Student: The target is a nucleotidyltransferase domain-containing protein from Clostridium perfringens.

Target sequence: MPFIINDFSVEKVKSFILKDIEYKQKKEQYNLELWMFGSALNKKNPNDIDILLLYPIETKDIKGIYEFKQYFKSNMEKYFNIDVDILLLSYEEENEINFKVKENCIFLF

Starting nanobody, numbered sequentially along the chain: QVQLVESGGGLVQAEGSLRLSCLVSGDTFSYAVIGWYRQAPGKQREFVARIFIGGSTDYADSVRGRFTISKDNSKKTLYLQMGSLQPEDTAVYYCRLYASPTYWGQGTQVTVSS

Folding the sequences together gives this model.
């Protein structure tokens, strides 16, 4: 099924991610995925942006993943001037609870 | 540094009711998926119920209609209202926070007598 959300909001977030090579480097280093969910998918002026960050459970550097989460959150909040909330789940937890389907998440990066 | 503390367990008669609580320390409570699991003697731990960030819920088929999960973000507390309790509901009940990493409580014993 095609998206029913306003592509404007999702595309601006995707563009933001592509501006900083650090995000691509950390995605590759930690095997991460970023997804968007929540009311911002359907609002022109959202009060917050909801992000799902997925990582492999076997990672040995969970502290580095947490640091990346805070870096991404802070930079996105500065850029959009909107609160950003990031849910961190392992791929294994995601497979267990099926959050992406339950919350209609859209792939970002 | 997240700790989960369950309470409200005890001995209850069949067809009775009980309310479990899980107090969560830390700032992640309101922005997390959180739920209940249980483990009966000699059995594997099993899913009971979970509540998502937006308030939607999942229940195991064995408890649907009898148990209600809820949360109070201001008190950082997860609840499980258990009704129509049966002896097969006897177990240690655990809360689980789906955050990096997953956190478990120490459990609270629920015993349902006939």
């Amino acid at each position: 099924m095609p998206f029913i959300i306003n592509d404007f909001s999702v595309e601006k977030v995707k563009s933001f991610i592509l501006k900083d090579i650090e995000y691509k480097q950390k995605k590759e280093q930690y095997n991460l995925e970023l997804w968007m969910f929540g009311s911002a998918l359907n609002k022109k002026n959202p009060n917050d942006i909801d992000i799902l960050l997925l990582y492999p459970i076997e990672t040995k550097d969970i502290k580095g993943i947490y640091e990346f989460k805070q870096y991404f959150k802070s930079n996105m909040e500065k850029y959009f001037n909107i609160d950003v909330d990031i849910l961190l789940l392992s791929y294994e937890e995601e497979n267990e609870i099926n959050f992406k389907v339950k919350e209609n998440c859209i792939f970002l990066f | 540094q997240v700790q989960l503390v369950e309470s409200g367990g005890g001995l209850v008669q069949a067809e009775g009711s009980l309310r479990l609580s899980c107090l969560v320390s830390g700032d992640t409570f309101s922005y997390a998926v959180i739920g209940w699991y249980r483990q009966a003697p000699g059995k594997q731990r099993e899913f009971v119920a979970r509540i998502f960030i937006g308030g939607s819920t999942d229940y195991a088929d064995s408890v649907r209609g009898r148990f209600t999960i809820s949360k109070d973000n201001s008190k950082k507390t997860l609840y499980l209202q258990m009704g129509s309790l049966q002896p097969e509901d006897t177990a240690v009940y655990y809360c689980r926070l789906y955050a990096s990493p997953t956190y478990w409580g120490q459990g609270t014993q629920v015993t349902v007598s006939s």

Tutor: Every structure and outcome here comes from computational prediction, not from measurement.

Student: The first round is F52Y, in the binder's CDR2. F52 packs against the target's I97, F99 and K102. What does adding a hydroxyl do?

Tutor: It scores level with the starting design, which remains the baseline. Tyrosine keeps those contacts and adds a hydrogen bond to the target's I97 backbone, apparently for little net gain.

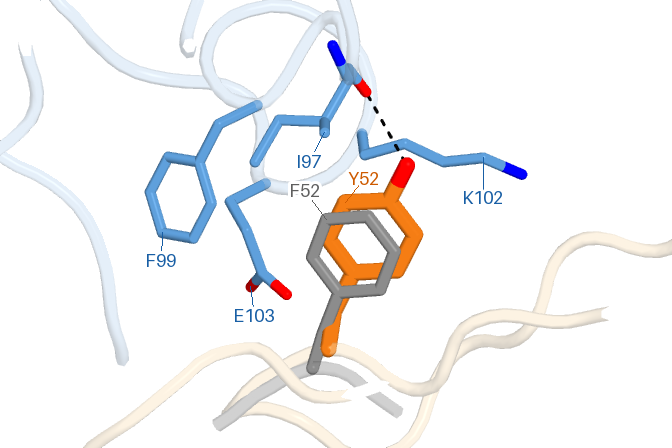
F52Y beside target I97, F99 and K102, with the old side chain gray, the new one orange and target residues blue. Only one of the repeated predictions is pictured each time, with dashes for its possible hydrogen bonds; the discussion ignores those that don't recur across predictions.

Student: What about F52N, a small polar group in place of that ring?

Tutor: That scores far below the baseline, with no reliable pose. Asparagine probably cannot cover the greasy surface of the target's I97 and F99.

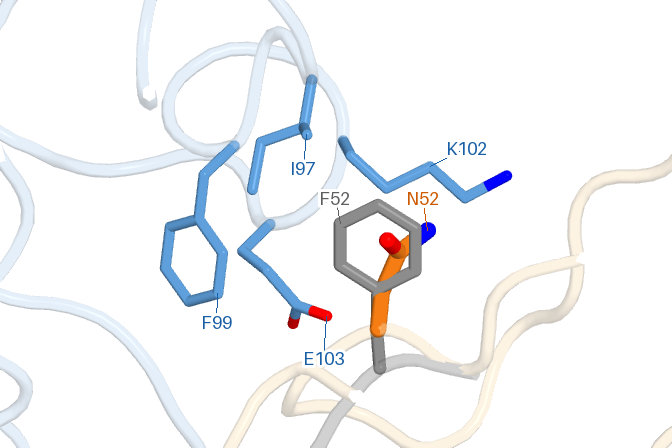
F52N, overlaid on the earlier pose, near target I97, F99 and K102.

Student: Next is R96Y/S100E in CDR3. The binder's R96 forms a salt bridge with target E96, while S100 hydrogen-bonds to target Y55 and packs against it and L88.

Tutor: The pair falls far below the baseline, and its placement is uncertain. Losing the bridge or putting a charge beside target L88 could be responsible.

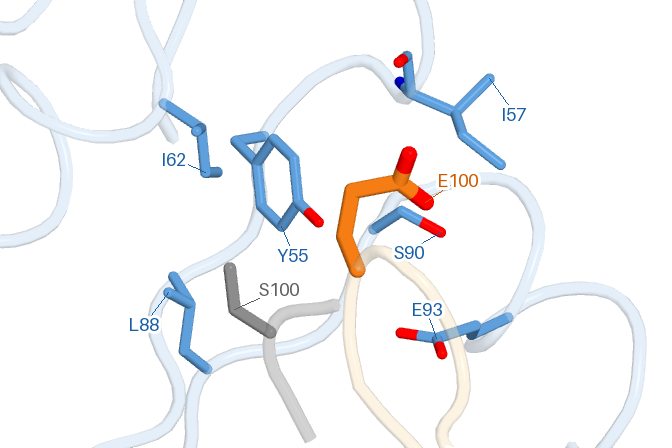
S100E, overlaid on the earlier pose, near target Y55, I62 and L88.

Student: And Y31S/P101S? Y31, in CDR1, lies against target F37, D85, I86 and L87, hydrogen-bonding to D50 and the D85 backbone. The binder's P101 has no steady contact.

Tutor: This one scores below the baseline. S31 only grazes target L87, S101 just brushes target Y66, and the binder's S100 loses its hydrogen bond to Y55. The missing ring is a likely cause, though neither swap is isolated.

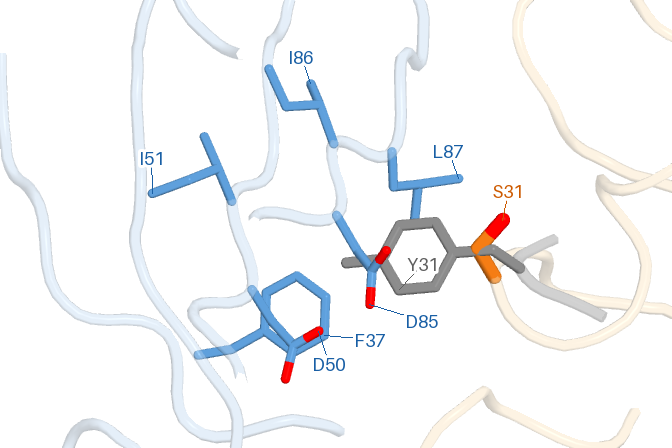
Y31S with target F37, D50, D85, I86 and L87.

Student: Y31A/S100I also replaces that ring, along with the serine touching target Y55 and L88. How does it fare?

Tutor: Far below the baseline, without a trustworthy pose. Alanine presumably leaves the target strand around I86 uncovered, but isoleucine may contribute too.

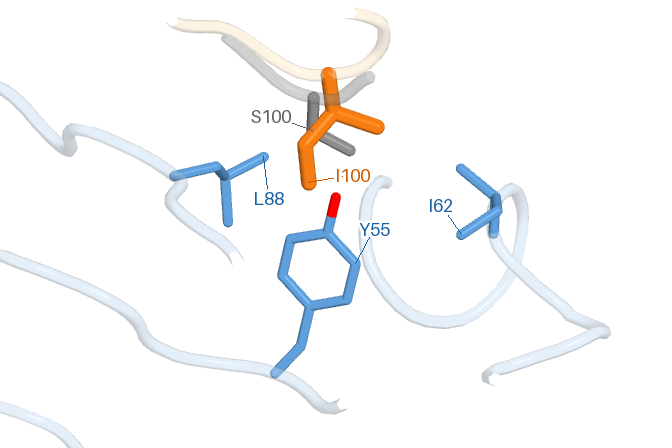
S100I near target Y55, I62 and L88.

Student: Then comes F52H/T57Y, both in CDR2. F52 sits on target I97, F99 and K102, and T57's backbone hydrogen-bonds to K102.

Tutor: The score lands far below the baseline, and no convincing pose emerges. Histidine may be too polar for this patch, as asparagine seems to be, or the tyrosine may intrude.

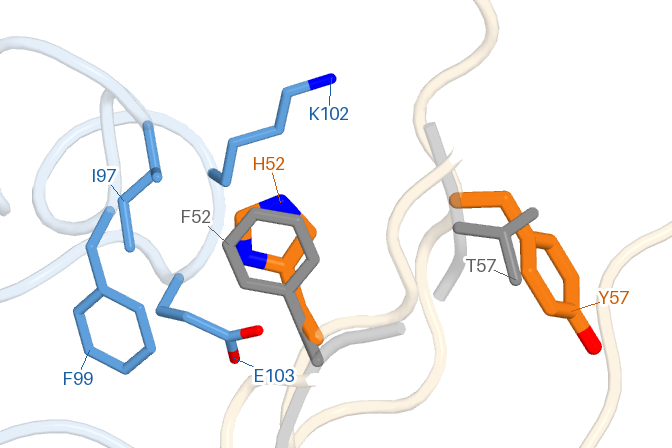
F52H/T57Y near target I97, F99, K102 and E103.

Student: What about F52L/I53V? It changes the same phenylalanine and its neighbor I53, which packs against target F37, L87 and F99.

Tutor: It scores above the baseline and takes its place. L52 contacts target F99, K102 and E103, while V53 keeps only L87. The binder's S56 gains a hydrogen bond to target E103 and its Y98 reaches target E93, though its R50 comes near the like-charged K102. Smaller nonpolar groups may let the loop settle differently; the credit belongs to the pair.

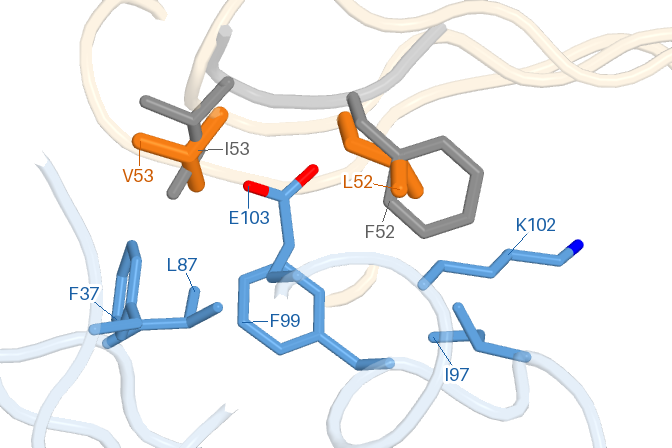
F52L/I53V among target F37, L87, I97, F99, K102 and E103.

Student: From there, V53P replaces the valine resting on target L87.

Tutor: Proline scores above valine and enters the baseline. It packs against target F37, F99 and E103. The binder's L52 picks up target I97, and R50 trades its closeness to K102 for a salt bridge with target E96. Proline may steady the loop while fitting against the aromatic rings. The gain comes even though the binder's Y31 loses both hydrogen bonds.

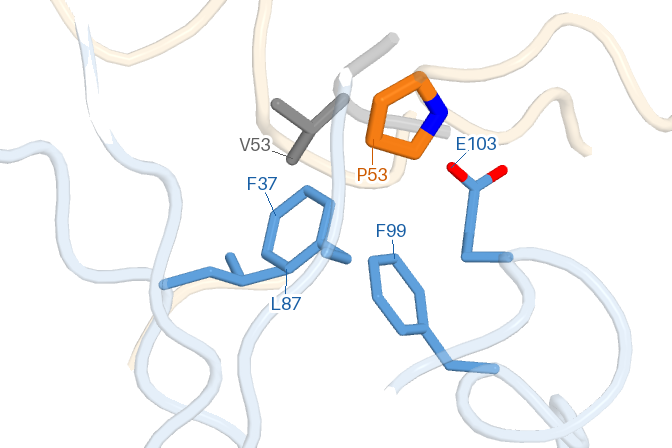
V53P with target F37, L87, F99 and E103.

Student: Now Y31F/P53I. Y31 currently packs against target D85, I86 and L87, and P53 against F37, F99 and E103.

Tutor: Together they score below the baseline. F31 adds contacts with target F37 and D50, I53 touches L87 instead of E103, and the bridge to target E96 passes from the binder's R50 to R96. The contacts give no clear explanation, though losing proline's rigidity may matter.

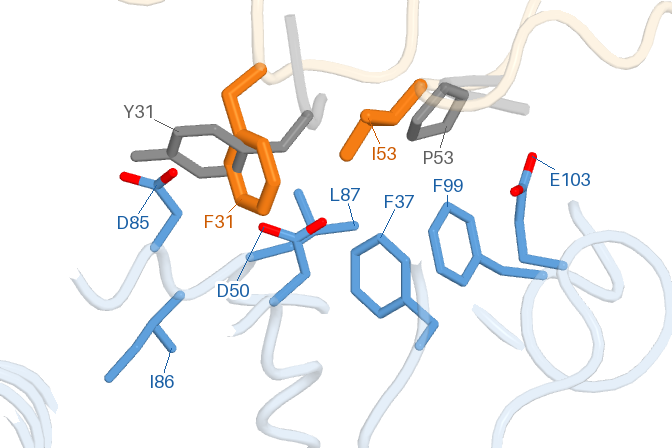
Y31F/P53I near target F37, D50, D85, L87 and F99.

Student: How about P53L/S100A? Besides that proline, it replaces S100, which now packs against target Y55 and L88 and hydrogen-bonds with Y55, Y66 and the L88 backbone.

Tutor: The baseline stays, as this scores below it. L53 touches target F37 and L87 but misses F99, and the binder's V33 loses I97 and F99. A100 packs against target Y55, I62 and Y66, keeping only the hydrogen bond to Y66. Y31 regains its hydrogen bonds, but thinner packing around target F99 may outweigh them.

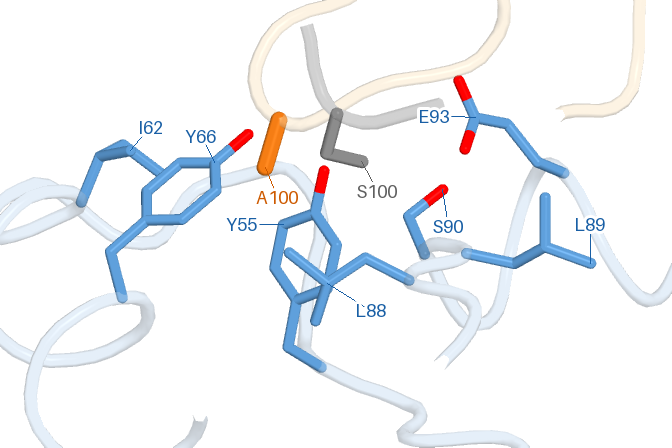
S100A near target Y55, I62, Y66 and L88.

Student: S100L/T102N changes that same serine, plus the binder's T102, which hydrogen-bonds to target E93. What happens?

Tutor: It scores above the baseline and is carried forward. L100 packs against target Y55, I62 and L88, and the binder's Y98 gains target L89. N102 hardly meets E93, while the binder's V33 loses target I97 and its Y37 loses a hydrogen bond to target E96. Leucine filling a nonpolar hollow is a plausible reason, though the swaps come together.

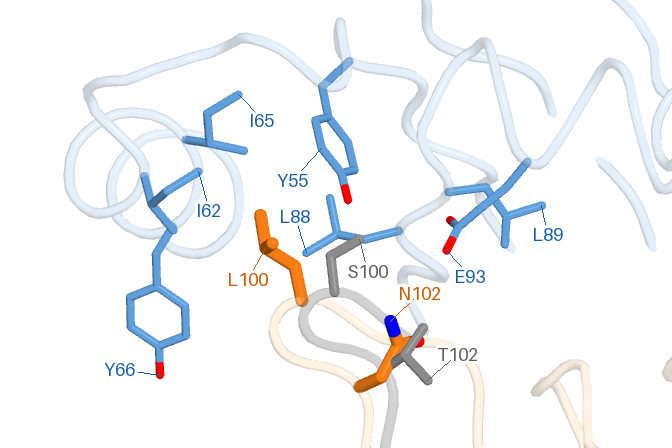
S100L/T102N near target Y55, I62, L88, L89 and E93.

Student: In this baseline, the binder's R96 makes a salt bridge with target E93. What does R96N do?

Tutor: The score is about even, so arginine stays. N96 has no lasting target contact, suggesting that the bridge contributes little here.

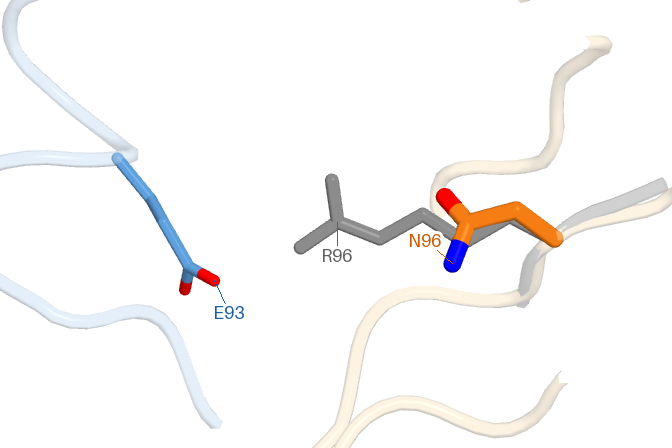
R96N beside target E93.

Student: And G54N, in CDR2? The glycine's backbone hydrogen-bonds to target E103.

Tutor: It scores on a par with the baseline and is not kept. Asparagine preserves that bond, packs against E103 and hydrogen-bonds to the target's K102 backbone. Such polar contacts may merely replace ones with water.

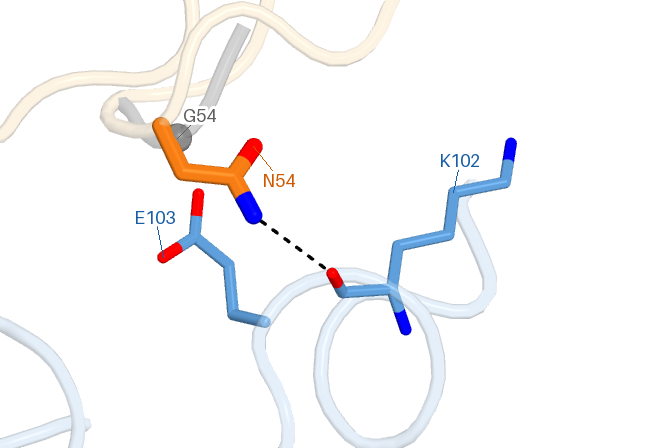
G54N beside target K102 and E103.

Student: Next, R50K/L100F. The binder's R50 lies against target I97, and L100 against Y55, I62 and L88.

Tutor: That drops far below the baseline. K50 keeps I97 but sits near the target's positive K102. F100 loses target Y55, and the binder's Y98 loses target L89. Charge repulsion or an ill-fitting ring could each be to blame.

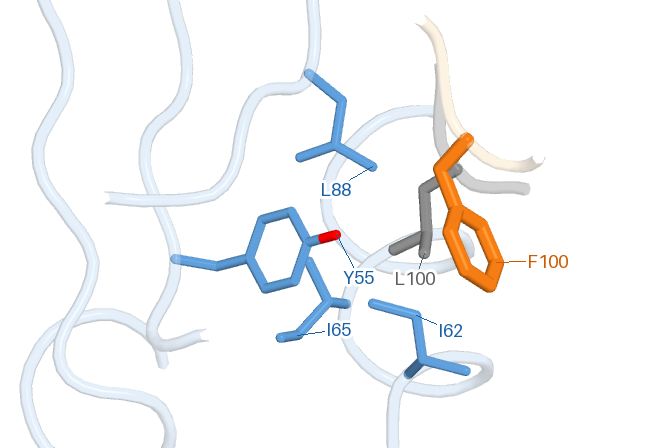
L100F near target Y55, I62, I65 and L88.

Student: What if those two positions, with the same contacts, become R50T/L100Y?

Tutor: Again the score is far below the baseline. T50 makes no steady contact, Y100 touches target I62 and L88 but not Y55, and the binder's Y98 loses L89. Both rings may displace CDR3, but each arrives with the loss of R50, so the cause stays open.

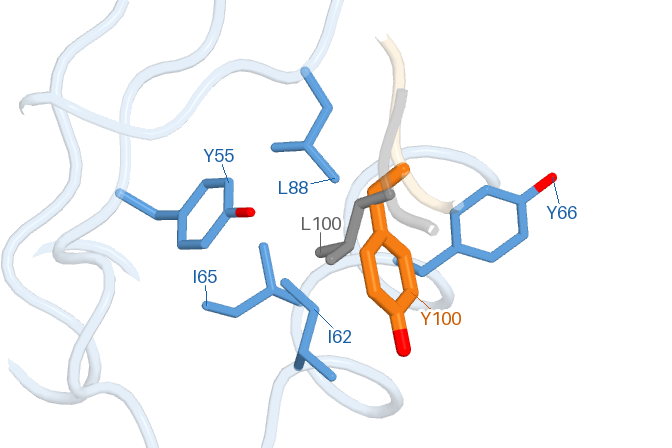
L100Y near target Y55, I62, Y66 and L88.

Student: And L100N alone, replacing the leucine among target Y55, I62 and L88?

Tutor: Asparagine scores below leucine. It hydrogen-bonds to Y55 and still touches I62 and L88, but the binder's Y98 again loses target L89. With similar size and different polarity, this suggests that the hollow prefers nonpolar packing.

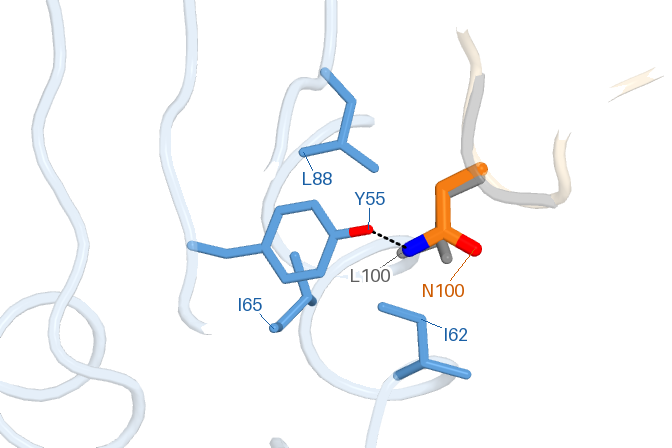
L100N near target Y55, I62, I65 and L88.

Student: Which design comes out best overall?

Tutor: The one carrying F52L/I53P/S100L/T102N. It scores far above the start, with a confidently predicted interface.

Its sequence: QVQLVESGGGLVQAEGSLRLSCLVSGDTFSYAVIGWYRQAPGKQREFVARILPGGSTDYADSVRGRFTISKDNSKKTLYLQMGSLQPEDTAVYYCRLYALPNYWGQGTQVTVSS

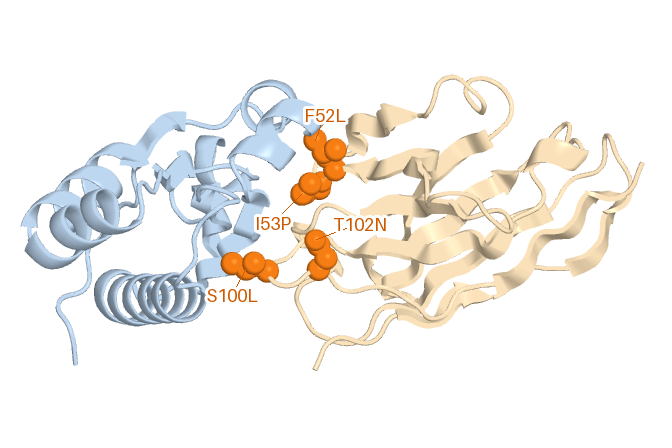
The final complex, with the target pale blue, the binder pale orange and side chains that differ from the start as orange spheres.

Student: So what does this target want from a binder?

Tutor: The predictions favor well-fitted nonpolar side chains in three places. In CDR2, leucine at 52 covers target I97, F99, K102 and E103, and proline at 53 meets F37 and F99. In CDR3, leucine at 100 sits among target Y55, I62 and L88, supported by Y98 against L89 and I97. In CDR1, Y31 lies along the target strand from D85 to L87.

The best design also keeps R50 against target I97 and D58 paired with target K102, though neither is tested alone. Extra hydrogen bonds from 52 or 54 bring no clear predicted gain, and the salt bridge from 96 appears dispensable in the later baseline.

The predictions argue against asparagine at 52 or 100. Less certainly, because the evidence comes from paired swaps, they disfavor shrinking Y31, replacing P53 or R50, histidine at 52, and a charge or aromatic ring at 100.